Student: How does a small protein grip a surface crowded with arginines, with acidic and nonpolar side chains scattered among them? That is the problem at this site on bacterial endonuclease III, a DNA repair enzyme.

The target sequence is: MTPAAATWSRPAPRRVRAIRDRLRTMYGRPIAPPHRRPLDELVLTVLSQSTNDRNRDVAYLRLTRALPTWEAVRDAPVSVVEEAIRPGGISKVKSARIQAILRAIGDPLSLDDLASMSVADAQRELCALPGVGRKTAACVLCFAFGMHDVPVDTHVSRVGSRLHLFRPKAGFEEMHDTMLALTPEGQALELHVNLLRHGRRTCHARIPDCASCALRRMCPERRG

The starting 63-residue minibinder is: MTIEEKAEILDEFRDIYENTPEENLEAAVKKFKATLTPEEVEFVKSSSLEGPAMTFVKKVLSE

Predicted structure:
């Protein structure tokens, strides 16, 4: 293997379609209508930082029991929000961030206007919110609105990097730009879910199960 | 239901989604559904907790 073999160019659409198709053989074709709860998605994404799914869910359930509307969450003393979400960890940072986001959205407390924007404009609006980056914006746009944006978490990043979908030194913002460019229209949710499943079930961080991987024959980083 | 009980139900559905082979996934969700009360099933269906696992689970529970 030579340094020239590590030279990256953007994959051809045919290669991306082949990856999609092979992932379908392993994980199926996920179907989900947009859930239309963008504020919920924003808050859940903040609560997901540096924690596990169980603790995130407990934090979310405690928060919405204590403060049943997002206006109540926005307007409560920060100590009330912090205490409610304590099981999710780093609750001082998260409570301040949640309230800062909700206050920046303002009154009316609604993101419904994003539905009528281009993806680029909606991304810009969301990323203007305090501490909201491309991954959080992509989660809102993809899951709540059904828009053409692909969240890049650590699993999508790892799998995509091993498949050479990304430039070797790309940061997460560039990875999101790349996924948006590479993903066929209407398939953002499917590709995200199946790349995530692949990272969790097969293409593990330390010891990927390449023997079980349907992408093995086309994967430049395959082991074995 | 307590928050802990709600979280346990969600956690079990996520474990099923994460650990069950594709060809058995729908059946495993239905099998776990059968252990739940109608109130518990409705909690999951109406939950604002989304994401890939819950998207799949809600689809199956609605069938």
């Amino acid at each position: 293997m030579t340094p020239a073999a590590a030279t990256w160019s953007r994959p051809a659409p045919r290669r991306v379609r082949a990856i999609r198709d092979r992932l379908r053989t392993m994980y199926g074709r996920p179907i989900a209508p947009p859930h239309r709860r963008p504020l919920d998605e924003l808050v859940l994404t903040v609560l997901s930082q540096s924690t596990n799914d169980r603790n995130r869910d407990v934090a979310y359930l405690r928060l919405t029991r204590a403060l049943p509307t997002w206006e109540a969450v926005r307007d409560a003393p920060v100590s009330v929000v912090e205490e409610a979400i304590r099981p999710g960890g780093i609750s001082k940072v998260k409570s301040a961030r949640i309230q800062a986001i909700l206050r920046a959205i303002g009154d009316p407390l609604s993101l419904d206007d994003l539905a009528s924007m281009s993806v680029a404009d909606a991304q810009r609006e969301l990323c203007a919110l305090p501490g909201v980056g491309r991954k959080t914006a992509a989660c809102v746009l993809c899951f709540a609105f059904g828009m053409h944006d692909v969240p890049v978490d650590t699993h999508v990043s790892r799998v995509g990097s091993r498949l050479h979908l990304f430039r070797p030194k790309a940061g997460f913002e560039e990875m999101h730009d790349t996924m948006l460019a590479l993903t066929p229209e209407g398939q953002a949710l499917e590709l995200h879910v199946n790349l995530l499943r692949h990272g969790r079930r097969t293409c593990h961080a330390r010891i990927p199960d390449c023997a079980s991987c349907a992408l093995r024959r086309m994967c430049p980083e395959r082991r074995g | 239901m307590t928050i802990e009980e709600k979280a346990e139900i969600l956690d079990e559905f996520r474990d099923i989604y994460e650990n069950t082979p594709e060809e058995n996934l729908e059946a495993a969700v239905k099998k776990f559904k059968a252990t739940l009360t109608p109130e518990e099933v409705e909690f999951v269906k109406s939950s604002s907790l989304e994401g890939p696992a819950m998207t799949f689970v809600k689809k199956v529970l609605s069938e």

Tutor: It has to reconcile charge with shape. Every structure and binding effect here is a computer prediction, not a measurement. Each mutant is compared with the reference, the best design so far, and substitutions are always in the binder.

Student: What does Glu50 to Ile do?

Tutor: It is predicted to be neutral. This loop residue gives up a salt bridge with target Arg37, keeps touching His35 and reaches Glu41. The bridge seems dispensable.

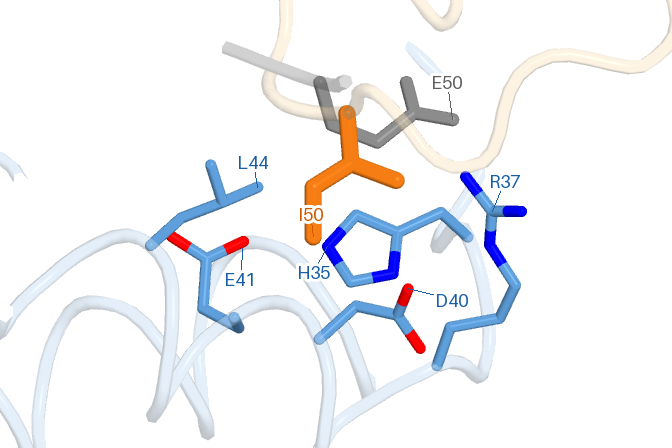
Glu50 to Ile near target His35, Arg37 and Glu41, with the old side chain gray, the new one orange and target residues blue. Only one of the repeated predictions is pictured each time, with dashes for its possible hydrogen bonds; some don't hold up in repeat predictions, and the text doesn't count them.

Student: And Glu50 to Gln?

Tutor: That mutant is more likely to bind, by the model, and becomes the reference. Gln also loses the bridge but rests against target His35 and Arg37. An uncharged, polar amide may suit a spot where Arg37 has acidic neighbours, Asp40 and Glu41.

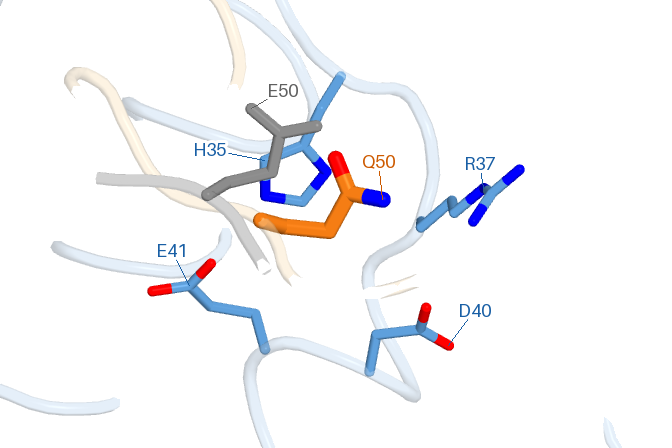
Glu50 to Gln beside target His35, Arg37, Asp40 and Glu41.

Student: What about Thr55 to Ser, in helix 4?

Tutor: The prediction is neutral, so Thr stays. Ser keeps the contacts with target Ala32 and Pro33 and adds a hydrogen bond to the Pro33 backbone, without evident gain.

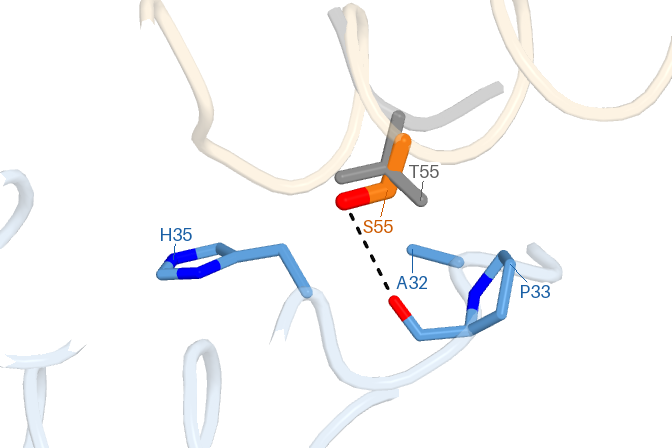
Thr55 to Ser beside target Ala32, Pro33 and His35.

Student: And Ser48 to Gly, in the loop?

Tutor: It too is predicted to be neutral and is not kept. Ser lies against target Tyr60 and hydrogen-bonds to it, whereas Gly only grazes the area. Those bonds apparently contribute little overall.

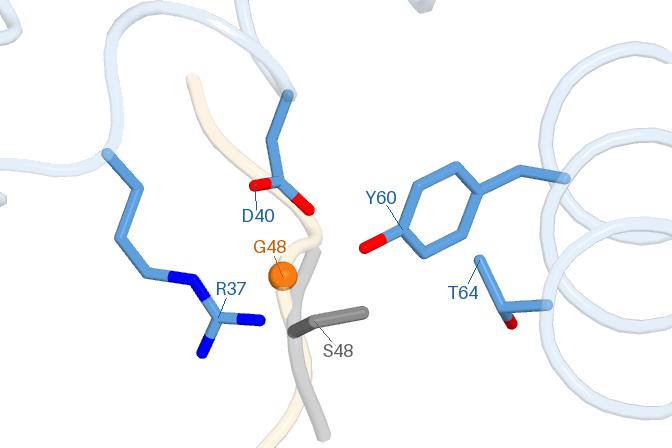
Ser48 to Gly near target Arg37, Asp40 and Tyr60.

Student: How about Ser48 to Asn?

Tutor: By the model, this mutant is less likely to bind. Asn still touches target Tyr60 but hydrogen-bonds to Arg37 instead. Since Gly is tolerated, the trouble may be extra bulk rather than the lost bonds.

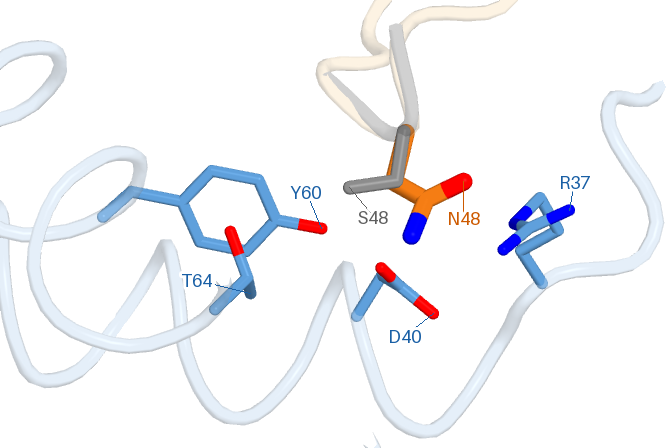
Ser48 to Asn near target Arg37, Asp40 and Tyr60.

Student: What if Arg14 to Ile, Thr20 to Val and Thr55 to His come together?

Tutor: The combination is predicted to be strongly deleterious. In helix 1, Arg14 touches target Asp53 and forms a salt bridge with Asp57, while Ile finds no lasting partner. Val20 loses a backbone hydrogen bond to target Arg201, and His55 retains the Ala32 and Pro33 contacts. No substitution can be blamed individually.

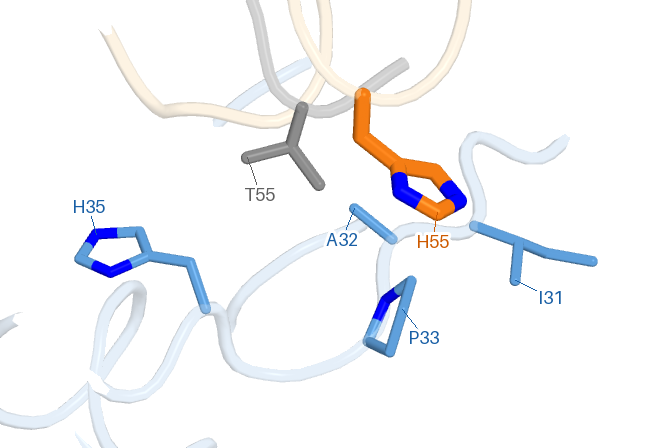
Thr55 to His beside target Ile31, Ala32, Pro33 and His35.

Student: And Arg14 to Met alone?

Tutor: The model makes it far less likely to bind. Met is long but uncharged, so it loses the bridge to target Asp57 and merely brushes Arg56. Pairing with the acidic patch seems to outweigh any repulsion between binder Arg14 and target Arg56.

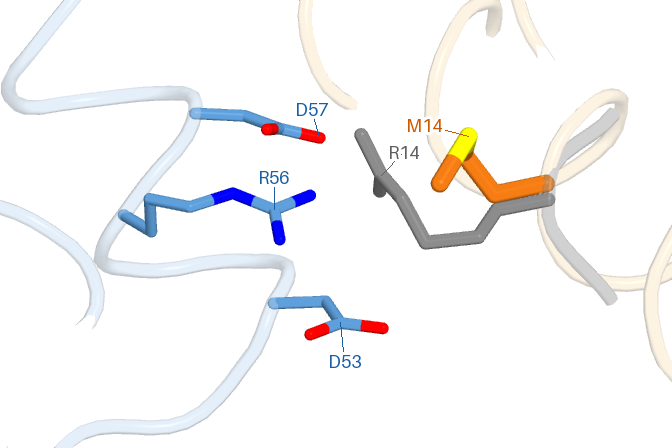
Arg14 to Met near target Asp53, Arg56 and Asp57.

Student: What of Asn19 to Thr, Gln50 to Glu and Met54 to Phe?

Tutor: Together they are predicted to be strongly deleterious, which the contacts do not explain. Residue 19 still skims target Arg201, residue 50 still meets His35 and Arg37, and residue 54 has no stable target partner either way. Restoring Glu undoes an earlier gain, but its share is unknown.

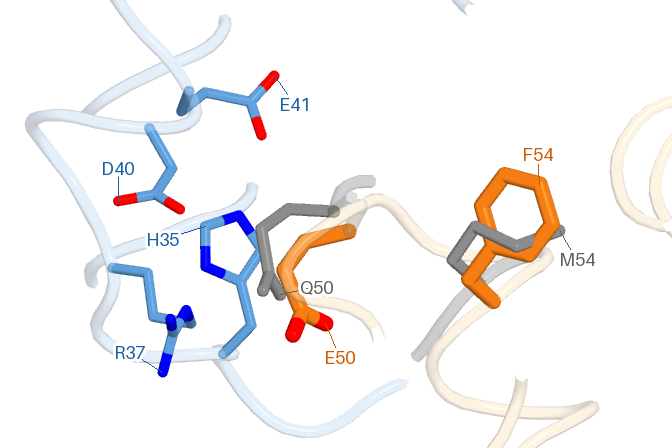
Gln50 to Glu and Met54 to Phe, with target His35, Arg37, Asp40 and Glu41.

Student: How does Ile3 to Gln fare?

Tutor: It is much less likely to bind, by the model. Ile3, in helix 1, nestles among target Val58, Leu61, Arg62 and Arg65, and with Gln the binder cannot be placed reliably. This suggests a hydrophobic anchor, since even arginines offer nonpolar stems to lean on.

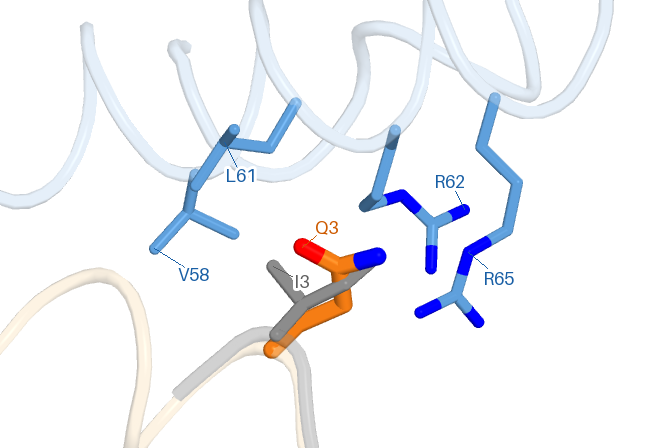
Ile3 to Gln, laid onto the earlier design's pose, with target Val58, Leu61, Arg62 and Arg65.

Student: And Arg14 to Tyr with Glu22 to Leu and Ser48 to Tyr?

Tutor: That set is predicted to be deleterious, and the binder shifts position. Tyr14 trades the salt bridge with target Asp57 for a hydrogen bond to Arg56. Leu22, in helix 2, loses a bridge to target Arg197 and lies against Met26 and Tyr27. Tyr48 leaves target Tyr60 for Arg37 and Asp40. The new contacts apparently fail to repay the losses.

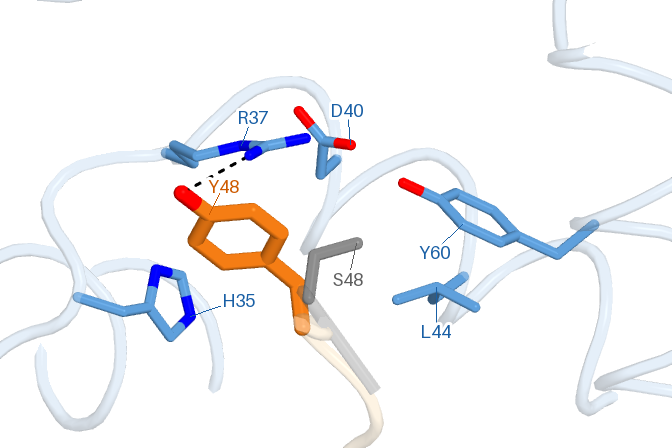
Ser48 to Tyr, with the old binder laid onto the new pose, near target Arg37, Asp40 and Tyr60.

Student: What does Phe43 to Tyr do?

Tutor: It leaves the binder less likely to bind, by the model. Phe, in helix 3, sits against target Leu61, which Tyr hardly reaches, and binder Ala7 and Asp11 lose their hold on target Arg54. The added hydroxyl may fit poorly in this nonpolar spot.

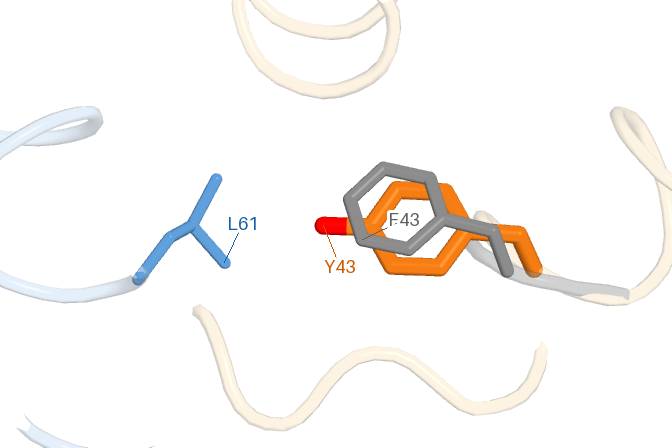
Phe43 to Tyr beside target Leu61.

Student: And Leu49 to Ala?

Tutor: A deleterious effect is predicted. This loop leucine covers target Leu44 and Tyr60, while Ala makes only glancing contact with Leu44 and Asp57. A methyl group is probably too small to fill the space.

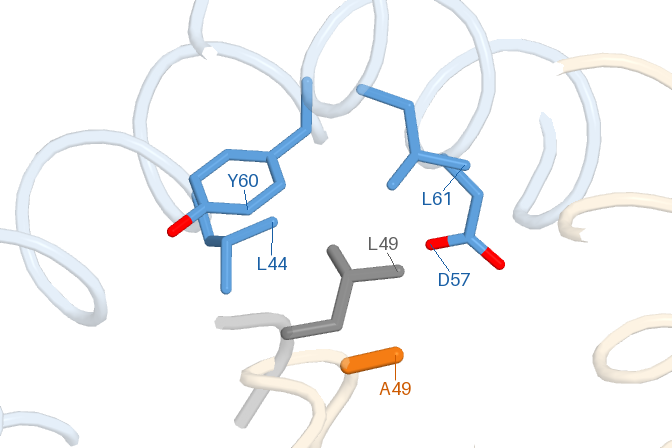
Leu49 to Ala near target Leu44, Asp57 and Tyr60.

Student: Suppose we combine Glu22 to Asp, Phe43 to Tyr and Pro52 to Gln?

Tutor: The mutant is far less likely to bind, by the model. Asp22 moves its salt bridge from target Arg197 to Arg201, and Tyr43 again slips from Leu61. Gln52 puts a polar group where Pro meets target Phe143, Leu189 and Val193. Only Tyr43 has an unfavorable prediction of its own, so the other roles are uncertain.

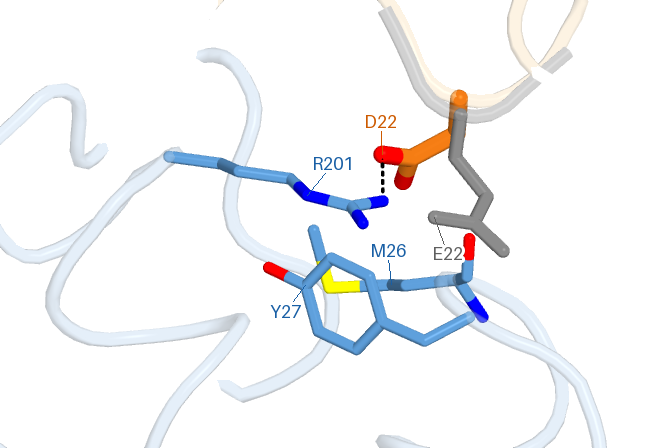
Glu22 to Asp, with the old binder laid onto the new pose, near target Met26, Tyr27 and Arg201.

Student: What about Ile3 to Ala, Ser47 to Ala and Leu49 to Gln?

Tutor: They are predicted to be severely deleterious, and no dependable placement emerges. Ser47 only skims target Arg37 in the reference, but Ile3 and Leu49 both cover nonpolar patches. Losing those side chains is a plausible cause, though the effects cannot be separated.

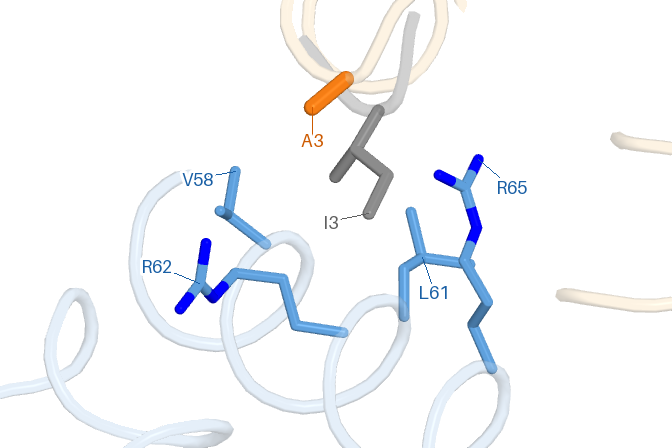
Ile3 to Ala, laid onto the earlier design's pose, with target Val58, Leu61, Arg62 and Arg65.

Student: And Glu18 to Thr, in helix 1?

Tutor: The predicted effect is neutral, and Glu stays. Thr loses the salt bridge with target Arg200 and the backbone hydrogen bond to Arg201, but lies against Arg197 and Arg200. That contact may compensate.

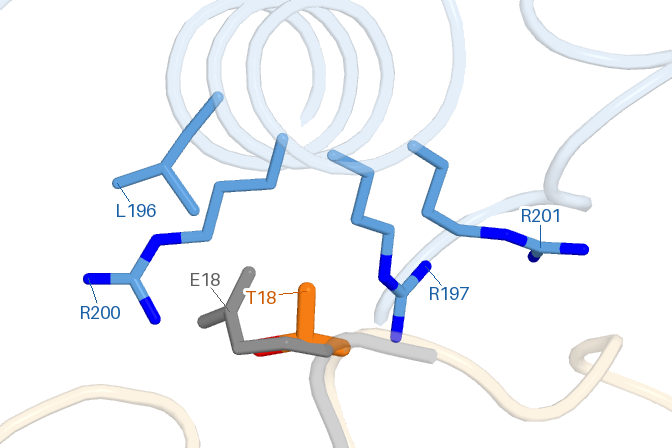
Glu18 to Thr near target Arg197, Arg200 and Arg201.

Student: What happens with Glu22 to Gln, Ser48 to Gly and Leu49 to Val?

Tutor: This trio is predicted to be beneficial and becomes the reference. Gln22 keeps target Tyr27 and Gly28, and replaces the Arg197 salt bridge with a hydrogen bond. Gly48 gives up its bonds to target Tyr60, while Val49 keeps Tyr60 and exchanges Leu44 for Asp57. Binder Ser46 gains a backbone hydrogen bond to target Arg37, so the loop may settle differently. Gly48 alone is neutral in the earlier prediction, and no single substitution earns the credit.

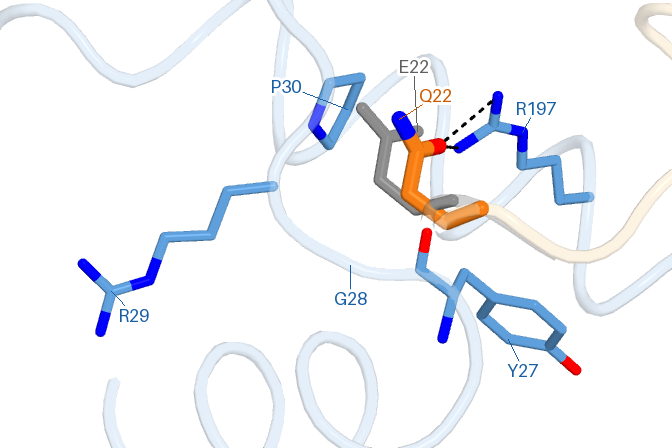
Glu22 to Gln near target Tyr27, Gly28 and Arg197.

Student: And Thr55 to Ser on this reference?

Tutor: Now it is more likely to bind, by the model, and is carried forward. Ser again keeps target Ala32 and Pro33 and hydrogen-bonds to the Pro33 backbone. Elsewhere, binder Gln50 gains contact with target Arg37 and binder Pro52 with Leu189, though other contacts fade. The same local bond accompanies the earlier neutral result, so the benefit probably depends on the surrounding substitutions.

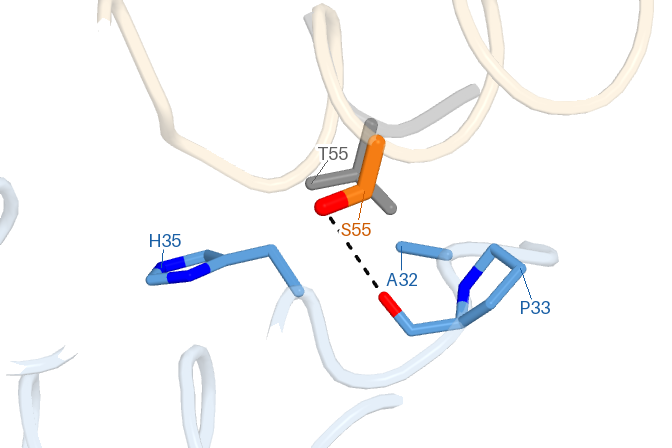
Thr55 to Ser beside target Ala32, Pro33 and His35.

Student: What about Asn19 to Thr by itself?

Tutor: It is predicted to be neutral, so Asn stays. Neither side chain at this helix 1 position engages the target consistently.

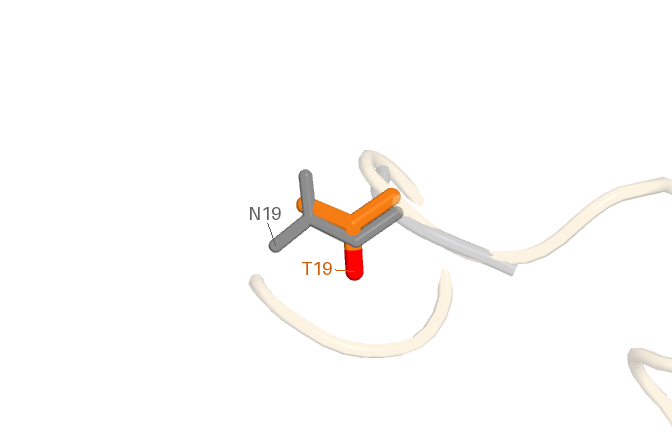
Asn19 to Thr, with no target residue close enough to be drawn.

Student: Which design comes out best overall?

Tutor: The one carrying Glu22 to Gln, Ser48 to Gly, Leu49 to Val, Glu50 to Gln and Thr55 to Ser. By the model, it is far more likely to bind than the start, and its interface is predicted with confidence.

Its sequence is: MTIEEKAEILDEFRDIYENTPQENLEAAVKKFKATLTPEEVEFVKSSGVQGPAMSFVKKVLSE

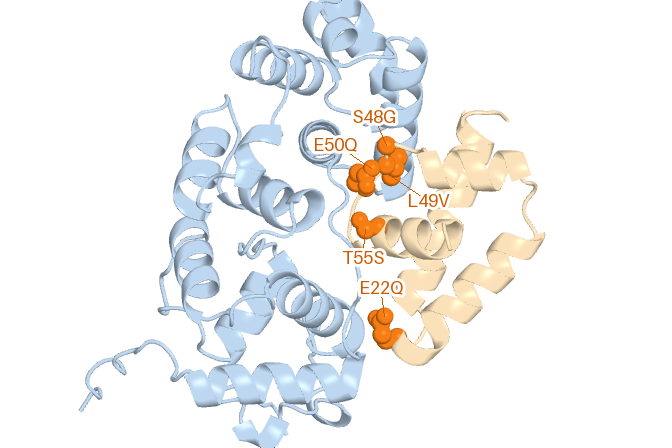
The whole final complex, with the target pale blue, the binder pale orange and side chains that differ from the start as orange spheres.

Student: So what does this target want from a binder?

Tutor: The predictions favor nonpolar anchors: binder Ile3 at the patch around target Val58 and Leu61, Phe43 against Leu61, and Val or Leu at 49 against Tyr60. Binder Pro52 covers target Phe143, Leu189 and Val193, though it is never changed alone. They also favor a positive charge, Arg14, facing target Asp53 and Asp57.

Despite the target's many arginines, not every acidic partner is needed. Gln is preferred at binder position 50 and works at 22 within a combination, while 18 tolerates Thr. Small residues suit 48, and Ser suits 55 in the final context. The predictions argue against polar replacements at 3 and 43, removing the charge at 14, enlarging 48 or trimming 49 to Ala.